# Minibinder mutants against ribonucleoside-diphosphate reductase subunit beta

Target, ribonucleoside-diphosphate reductase subunit beta: MAKYLDGSANHWMPEEIPMHDDIKCWNDPQALRPEEREMVERNLGFFSTADSLVANNLVLAVYKHITNPECRQYLLRQAFEEAIHTHAYQYCVQSLGLDEARIFNMYRELPAVATKAEWALPFTQSLGDPTFKTGTHKDNQRLLRDLIAFYVVFEGIFFYVGFTQILSLGRRNKLTGVSQQFQYILRDESMHMNFGIDVINQIKNENPTLWTEEFQQEMINLITKGVELETQYGRDTMPKPMLGMDAQKFEEYIKFIANRRFESIGLPHQYPGATNPFEWMSEMMDLNKEKNFFETRVTEYKTGGQLKF

Starting minibinder: NEEELEEKQEELEEEFIDLYREFSENPPSFSNDEVREALFRLAEILEEFQEVVEKSKSKNIFKR

Here is the predicted structure of the unmutated complex.
């Protein structure tokens, strides 16, 4: 109940965010460098593909296995929010006058994106398999593994290079409408991840025999593989420094995030000493809490003003 | 009653999932107005589903 009500309080639609300034920015040949334009187009294409082909299918696959009514209600809310996100990416592409076919096929041009999608595929197929039924120790561990892959790795790690790249533009008053769309999406995805972590931990608490030392090591390996994939994505998309970002900072950032994910499900840190080179990302994630307490902040989201850092 | 709640839950779930899959499988085929209509209907179904949740007694997260 509490997480469903939080999602409802944070409801937003892409059309509430003004895109007028973004259209001006995009059409001004001196406002954005070519590499900044490519970064924006790549992220619009990649996130739309990830949400529509992977995340959307995973949520319904999870829904098939969950019996708790409050959890089922939240999963349907999560699916609804993923549909909003899919619309948001399309709305951004259309608002900027971009070629939709080209943008939504850009994921095929970068091997790091394909590698992450290939990593996710077995878990999508596992959860969605109509013959998959829980009830045995092995199948219950399979469900827990698939939940960790989806919520901790796919939603909890795989989005953060791309979000940081787009939000770094909004911090510089460039493409502030696109950046505000991504900020609302990040808020929603953070809540999805926290819900998934709560479900994972509840399953562990109710079924402690699933959480063996061997299974914990398998989950550590699963998560560290996800870190390797997102770190490689950071290197492939940041061949040289841009907008205060570089591949080394992304590697440290992803390792910092991963330690928080390990801790959240009762696993030891794998990257001791990692620090957060993008502290402003944490401030943007905390915006959700203030929106729930102030009417003025809800109005600010709906009017779509510039990002407030 | 419990039987009526289960039937309502199943009806709401079926409508939601059918609409959601139609939307998510072919998003470029929807006009902007059709997208808004689909999202509005999904939101209405979520509101109706809340009544079912408030009356439910189950606490298990999955079938063991």
């Amino acid at each position: 109940m509490a997480k469903y009500l939080d999602g409802s309080a944070n409801h937003w639609m892409p059309e509430e965010i003004p895109m007028h300034d973004d259209i001006k920015c995009w059409n001004d040949p001196q406002a954005l460098r070519p590499e900044e334009r490519e970064m924006v187009e790549r992220n619009l294409g990649f996130f739309s593909t990830a949400d529509s082909l992977v995340a959307n299918n995973l949520v319904l696959a999870v829904y098939k296995h969950i019996t708790n009514p409050e959890c089922r209600q939240y999963l349907l809310r999560q699916a609804f929010e993923e549909a909003i996100h899919t619309h948001a990416y399309q709305y951004c592409v259309q608002s900027l006058g971009l070629d939709e076919a080209r943008i939504f096929n850009m994921y095929r041009e970068l091997p790091a994106v394909a590698t992450k999608a290939e990593w996710a595929l077995p878990f999508t197929q596992s959860l969605g398999d109509p013959t998959f039924k829980t009830g045995t120790h092995k199948d219950n561990q399979r469900l827990l593994r698939d939940l960790i892959a989806f919520y901790v790795v796919f939603e909890g790690i795989f989005f953060y290079v791309g979000f940081t790249q787009i939000l770094s533009l909004g911090r510089r008053n460039k493409l502030t409408g696109v950046s505000q769309q991504f900020q609302y999406i990040l808020r929603d995805e953070s809540m999805h991840m926290n819900f998934g972590i709560d479900v994972i931990n509840q399953i562990k608490n109710e079924n402690p025999t699933l959480w063996t030392e061997e299974f914990q090591q398998e989950m550590i390996n699963l998560i560290t593989k996800g870190v390797e994939l997102e770190t490689q994505y950071g290197r492939d998309t940041m061949p040289k420094p841009m907008l205060g970002m570089d591949a080394q900072k992304f590697e440290e950032y992803i390792k910092f995030i991963a330690n928080r994910r390990f801790e959240s499900i009762g696993l030891p840190h794998q990257y001791p000493g990692a620090t957060n080179p993008f502290e402003w990302m944490s401030e943007m994630m905390d915006l959700n809490k203030e929106k729930n307490f102030f009417e003025t902040r809800v109005t600010e989201y709906k009017t779509g003003g510039q990002l407030k850092f | 009653n419990e039987e009526e709640l289960e039937e309502k839950q199943e009806e709401l779930e079926e409508e939601f999932i059918d609409l959601y899959r139609e939307f998510s499988e072919n998003p470029p085929s929807f006009s902007n107005d059709e997208v808004r209509e689909a999202l509005f209907r999904l939101a209405e179904i979520l509101e109706e589903f809340q009544e079912v949740v408030e009356k439910s007694k189950s606490k298990n997260i999955f079938k063991r």

All structures and binding outcomes here are in silico predictions of how the two chains fit together, not measurements.

## The two helices

Mutant 1, the F16Y/F23H variant, is predicted to lose affinity for the target. In the starting design, binder F16 lies against target L76, A79 and F80, while binder F23, further along helix 1, rests on target A83. The mutant cannot be placed reliably, so its contacts are unknown. Both mutations bring polar atoms to a nonpolar surface, a plausible cost, though their effects cannot be separated. The starting design remains the incumbent.

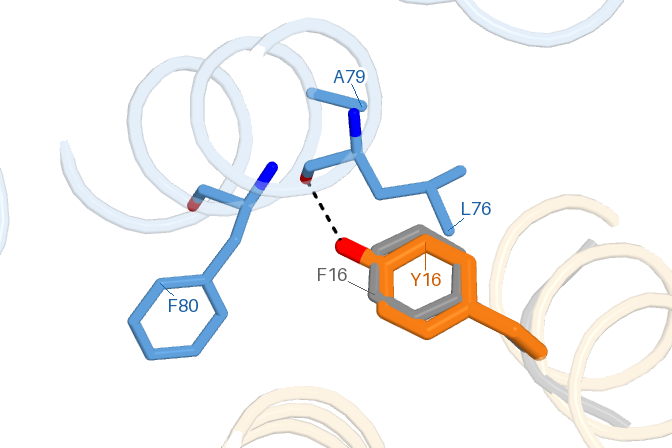
Binder F16Y, with the old side chain in gray, the new one in orange, and target L76, A79 and F80 in blue. These views use one predicted model apiece and draw its polar contacts as dashes; the description keeps to bonds found in a majority of the models.

For mutant 2, our model suggests that Y20F/V53F enhances recognition of the target. Without its hydroxyl, binder residue 20 gives up a hydrogen bond to target N56, but it still packs against N56, L60, A79 and A83 and adds V59. On helix 2, binder F53 keeps the valine's contacts with target P69 and Q73 and trades E70 for R72 and L76. The binder's loop also engages, P27 meeting target Q90 and P28 meeting target F104. Broader nonpolar packing may outweigh the lost hydrogen bond. Both mutations are carried forward.

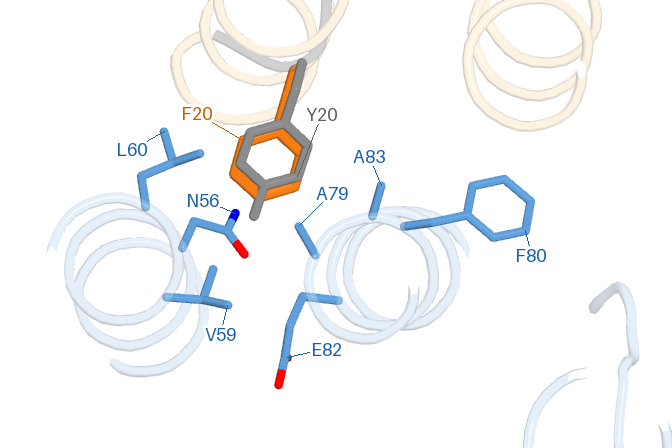
Binder Y20F among target N56, V59, L60, A79 and A83.

## Helix 1 and the C-terminal end

In mutant 3, grafting S24M/F62W onto the incumbent improves its predicted grip on the target. Binder S24 hydrogen-bonds to target N56; methionine loses that bond but stays against N56 and reaches A83 and T86. Binder W62 repeats the phenylalanine's contacts with target T67, T134, N140, L143 and I203, while neighboring binder K63 gains hydrogen bonds to the backbone of target K64 and H65. The longer reach of methionine could explain the gain, but so could the adjusted C-terminal end. Both mutations join the incumbent.

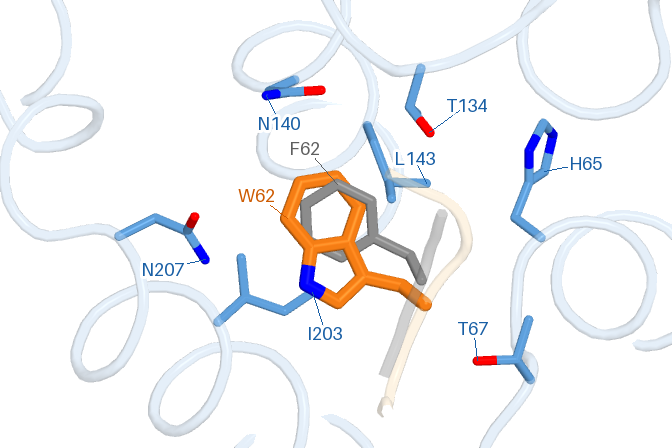
Binder F62W with target T67, T134, N140, L143 and I203.

The computed binding verdict on mutant 4, I17F in the binder: improved. Isoleucine touches only target L60, whereas phenylalanine spans L60, Y63 and L76. Elsewhere, binder F20 picks up target A55, binder F23 target H87, and binder F53 target L76. This lone mutation earns the credit, probably because the larger ring fills a hydrophobic space that isoleucine covers only in part. F17 is kept.

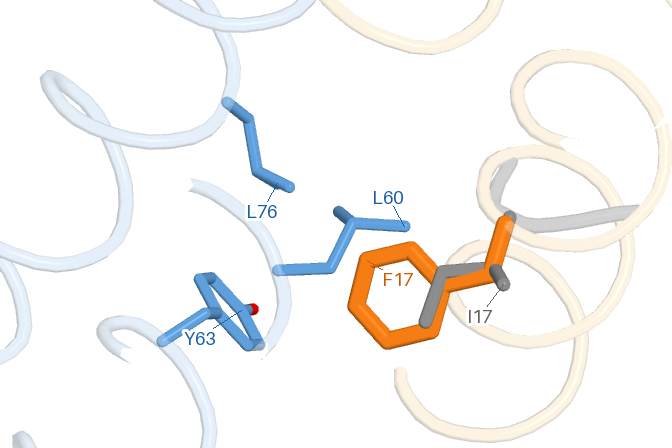
Binder I17F beside target L60, Y63 and L76.

Relative to the incumbent, mutant 5, L39V/K63W, seems to strongly disfavor complex formation in the model. Binder L39 contacts target F80, A83 and H87; the shorter valine keeps only F80 of these and adds M13. Binder W63 loses the lysine's hydrogen bonds to target K64, H65 and T134, instead bonding to T67 through its backbone and lying against T134, N140 and L143. Binder F23 also leaves target T86 and H87. Thinner packing or lost hydrogen bonds could be responsible, and neither mutation is retained.

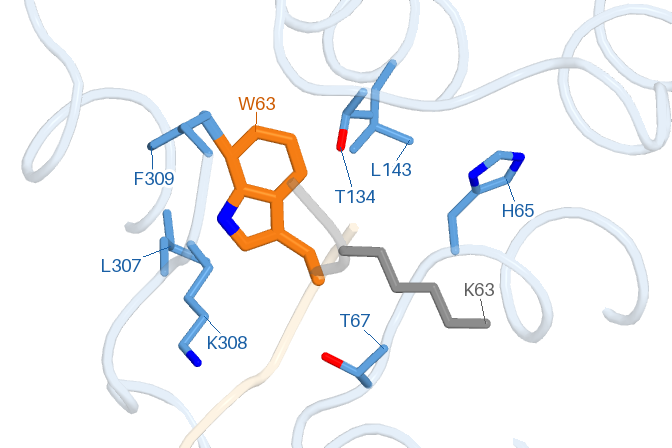
Binder K63W near target H65, T67, T134 and L143.

Mutant 6, the K63M variant, is expected to lose affinity for the target. Methionine stays against target T67 and makes a backbone hydrogen bond to it, but the lysine's bonds to target K64, H65 and T134 disappear. Farther away, binder F23 and L39 both lose target H87. Methionine has about the length of lysine without its amino group, which suggests that the charged, hydrogen-bonding tip matters in this pose. K63 stays.

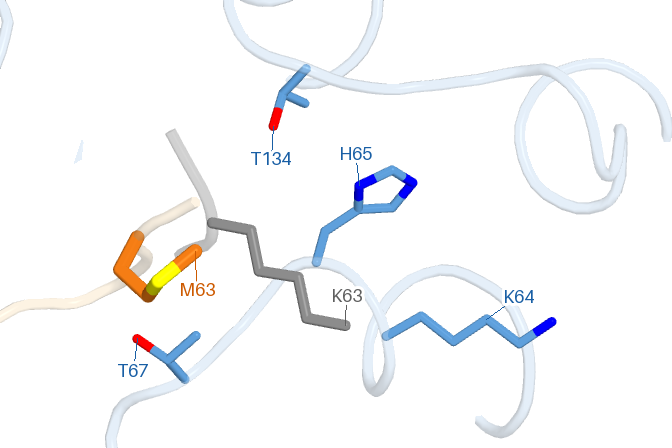
Binder K63M with target K64, H65, T67 and T134.

## The central face and the connecting loop

For mutant 7, our model suggests that F20Y/A43V greatly hinders recognition of the target. Binder F20 contacts target A55, N56, L60, A79 and A83. Tyrosine holds only the last two and does not recover the hydrogen bond to N56 that it makes in the starting design. Binder residue 43 touches target F80 as either alanine or valine. The hydroxyl may fit poorly among its changed neighbors, or the branched valine may crowd F80; this pair cannot tell them apart. The incumbent stands.

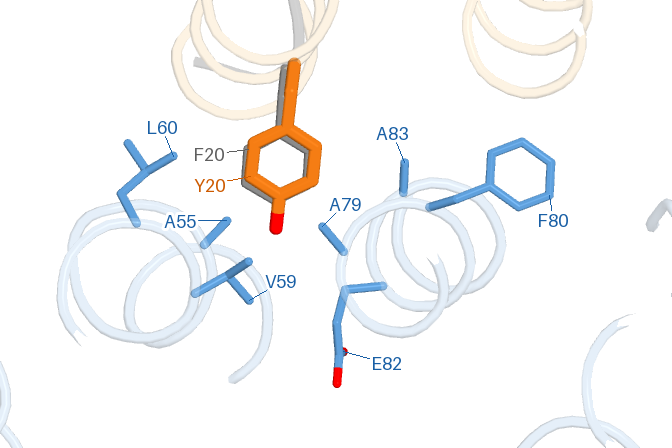
Binder F20Y among target A55, L60, A79 and A83.

In mutant 8, grafting P27D onto the incumbent loosens its modelled grip on the target. Binder P27, in the loop between the helices, rests on target T86 and makes a backbone hydrogen bond to Q90. Aspartate forms no lasting contact, and nearby binder F23 loses target T86 and H87. Proline probably supplies both a small nonpolar surface and a restrained backbone, neither of which aspartate offers. The mutation is dropped.

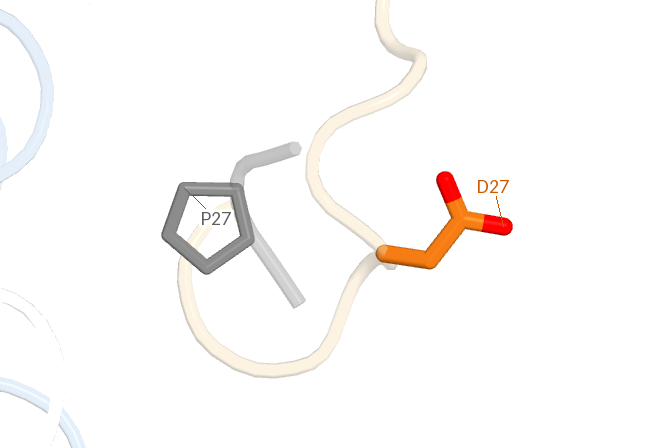
Binder P27D, with the old binder laid onto the new pose and no target residue close enough to draw.

## Around target L76 and Q73

The computed binding verdict on mutant 9, F17Y/E54D in the binder: worsened. Binder Y17 keeps target L60 but loses Y63 and L76, the contacts that phenylalanine adds over isoleucine. Binder F53 also loses target L76. Binder residue 54 has no persistent target contact with either acid. The added hydroxyl is the likelier cause, although aspartate is a poorer helix former than glutamate and may contribute. The incumbent is unchanged.

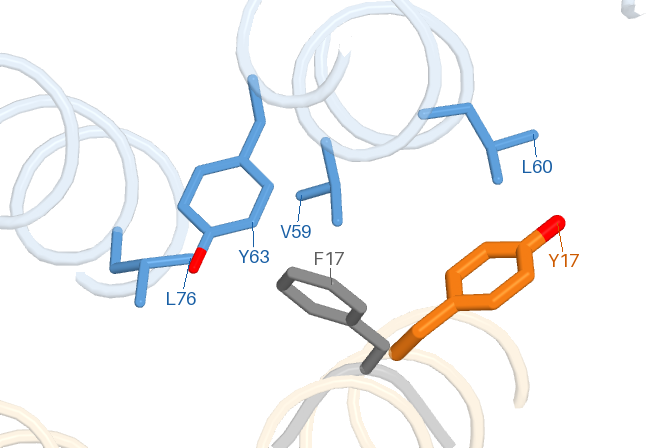
Binder F17Y beside target V59, L60, Y63 and L76.

Relative to the incumbent, mutant 10, Q50A, seems to leave predicted complex formation about the same. Binder residue 50 only grazes target Q73, whether glutamine or alanine. Contacts from binder F53 to target L76 and from binder I61 to target N68 lapse at no evident cost. The glutamine side chain appears to contribute little, but removing it brings no gain, so Q50 stays.

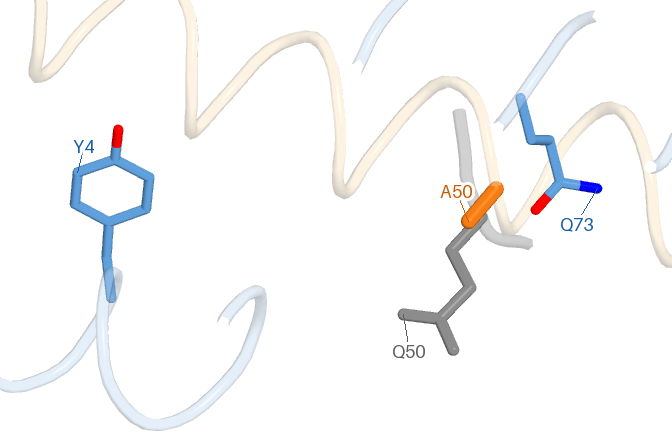
Binder Q50A with target Y4 and Q73.

Mutant 11, the F16L/K63R variant, is predicted to lose a great deal of affinity for the target. In the incumbent, binder F16 covers target L76, A79 and F80, and binder K63 hydrogen-bonds to target K64, H65 and T134. The mutant has no dependable bound arrangement, so new contacts cannot explain the loss. Both mutants that replace F16 share this uncertainty, hinting that its ring helps seat the binder, although each carries a second mutation. Neither change is kept.

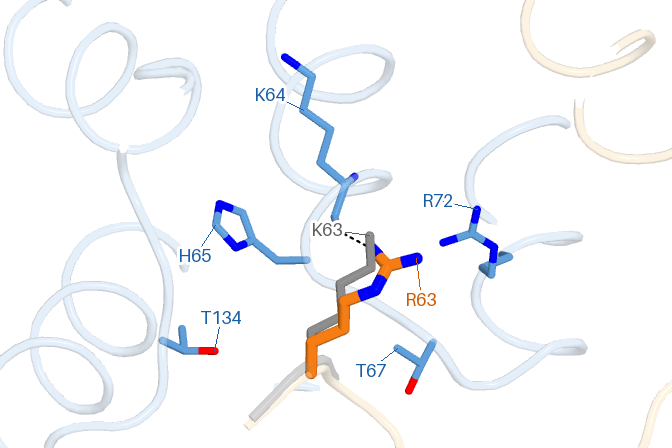
Binder K63R near target K64, H65, T67 and T134.

For mutant 12, our model suggests that R21L/F53A hinders recognition of the target. Binder residue 21 touches target L60 as either arginine or leucine. Binder F53 spans target P69, R72, Q73 and L76, whereas alanine reaches only P69. Binder F49 takes up target R72 and Q73, while binder F23 loses target H87 and binder P28 loses target F104. The missing ring may cost packing in this pose, but R21L also removes a charge and could share the blame. The incumbent holds.

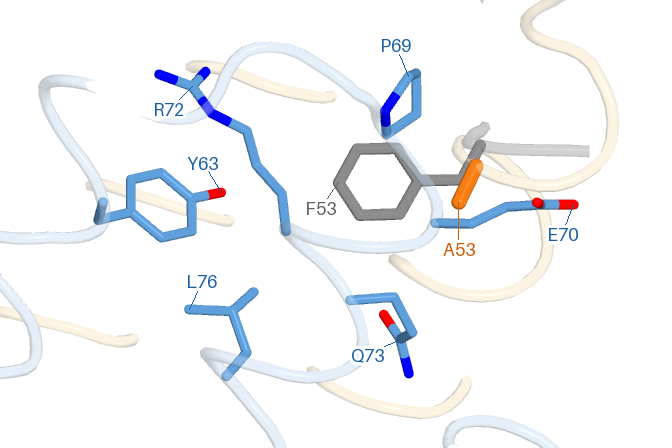
Binder F53A facing target P69, R72, Q73 and L76.

## Around target F80 and A83

In mutant 13, grafting L39Q/F49A onto the incumbent sharply loosens its predicted grip on the target. Binder residue 39 leaves target F80, A83 and H87, and the glutamine instead forms hydrogen bonds with target Y4, S8 and R77. Binder residue 49 moves from target L76 to P69, and binder F23 loses target T86 and H87. Such different partners suggest that helix 2 is displaced, with new polar contacts failing to repay the lost hydrophobic burial. Both mutations are discarded.

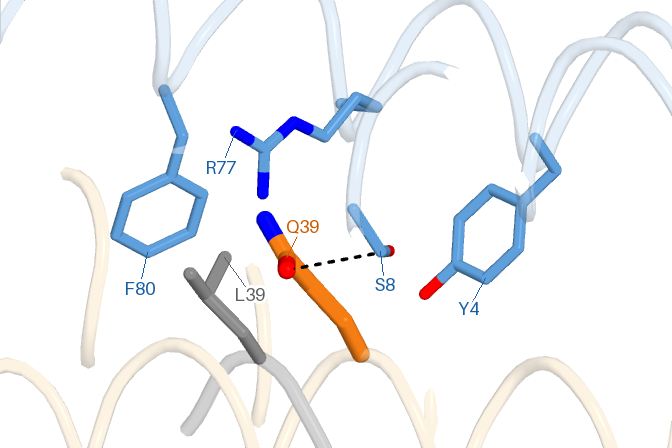
Binder L39Q with target Y4, S8, R77 and F80, the old binder laid onto the new pose.

The computed binding verdict on mutant 14, F20R/S56N in the binder: much worsened. Binder R20 forms a salt bridge with target E82 and hydrogen bonds to N56 and the backbone of A79, but it gives up the ring's packing against A55, L60 and A83. Binder residue 56 touches target P69 before and after. The contacts point to position 20, without isolating it: burying a charge on this largely nonpolar patch may cost more than the new bonds return. The incumbent stays.

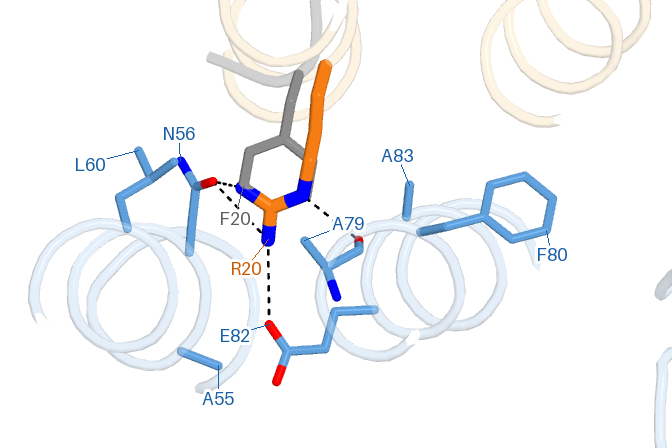
Binder F20R among target N56, L60, A79, E82 and A83.

## The loop and the length of helix 2

Relative to the incumbent, mutant 15, P28S/W62H, seems to favor complex formation in the model. Binder P28 rests on target F104, while serine only brushes Q90 and F104. Binder W62 lies against target T134, N140, L143 and I203, while histidine has no stable partner. Binder F49 gains target Q73, binder F53 exchanges target R72 and L76 for E70, and binder F23 loses target H87. These changes are mostly losses and do not explain the improvement. Both mutations are carried forward.

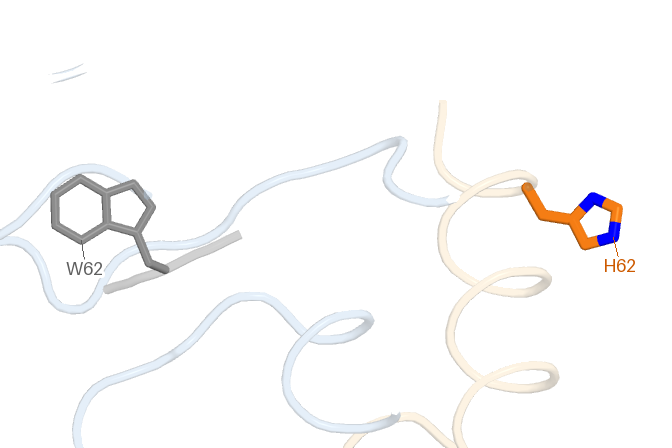
Binder W62H, with the old binder laid onto the new pose and no target residue near enough to show.

Mutant 16, the L39K variant, is expected to lose much of its affinity for the target. Leucine sits against target F80, A83 and H87. Lysine leaves F80 and A83, contacts target M13 and I84, hydrogen-bonds to H87 and forms a salt bridge with E15, and the binder shifts on the target. This single mutation ties a large loss to position 39. With the valine and glutamine mutants, it suggests that the site needs a nonpolar side chain long enough to bridge F80, A83 and H87. L39 is retained.

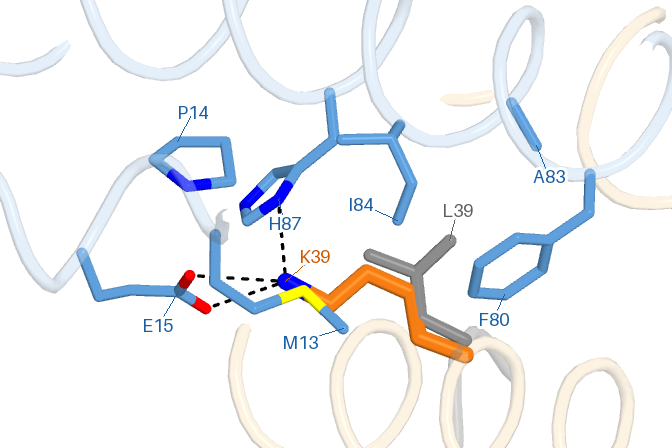
Binder L39K among target M13, E15, F80, A83, I84 and H87.

For mutant 17, our model suggests that F53A/I61L has little effect on recognition of the target. Binder F53 now touches target P69, E70 and Q73, and alanine keeps only Q73. Binder residue 61 makes no sustained contact in either form. The contrast with mutant 12 may arise because the ring has already left target R72 and L76, or because the accompanying mutation differs. The incumbent is kept.

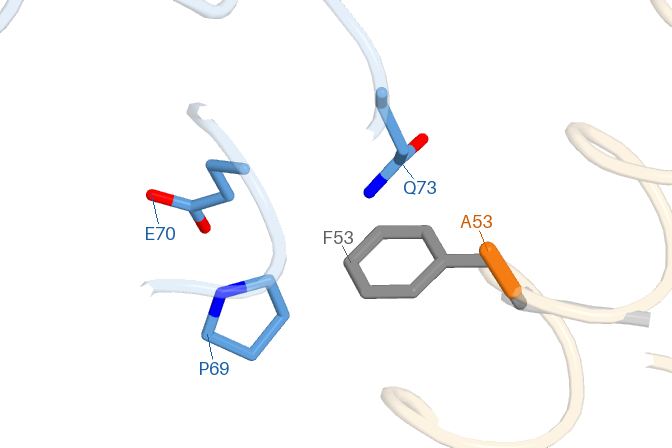
Binder F53A beside target P69, E70 and Q73.

## The whole interface

The best design is mutant 15, which carries I17F/Y20F/S24M/P28S/V53F/F62H relative to the start. Its predicted binding is far better than that of the starting design, and its interface is modelled with confidence.

Final sequence: NEEELEEKQEELEEEFFDLFREFMENPSSFSNDEVREALFRLAEILEEFQEVFEKSKSKNIHKR

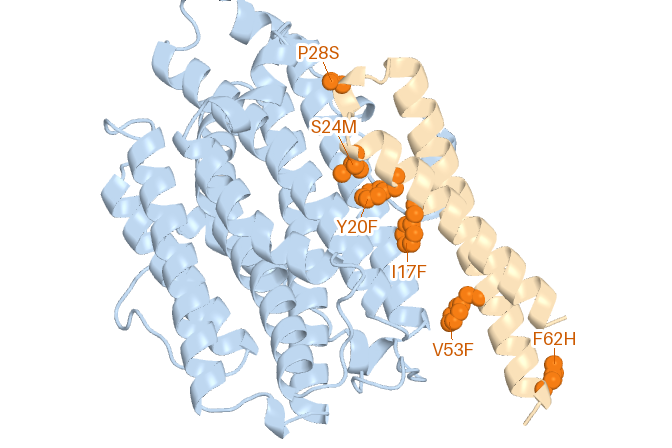
The final complex, with the target in pale blue, the binder in pale orange and side chains that differ from the start as orange spheres.

The predictions favor a continuous nonpolar face against target L60, Y63, L76, A79, F80 and A83. The clearest evidence is for phenylalanine at binder position 17 and leucine at 39. Paired mutations also support binder F16, F20 and M24, and binder F23, L42, A43, L46 and F49 complete the face. In the binder's loop, proline at 27 is preferred to aspartate. Salt bridges flank the packing, from binder E13 to target R72 and from binder K57 to target E70, though neither is tested by mutation.

Other binder positions are less settled. Position 50 tolerates alanine, and the value of a ring at 53 appears to depend on context. Lysine beats methionine at 63, yet the final pose shows no steady contact from that residue or its neighbors.

Above all, the predictions disfavor charged or polar side chains in the middle of the face, even when they form new salt bridges or hydrogen bonds. Mutants that add a hydroxyl to binder ring 16, 17 or 20, or shrink residue 16 or 39, also fare worse, although each includes a second change.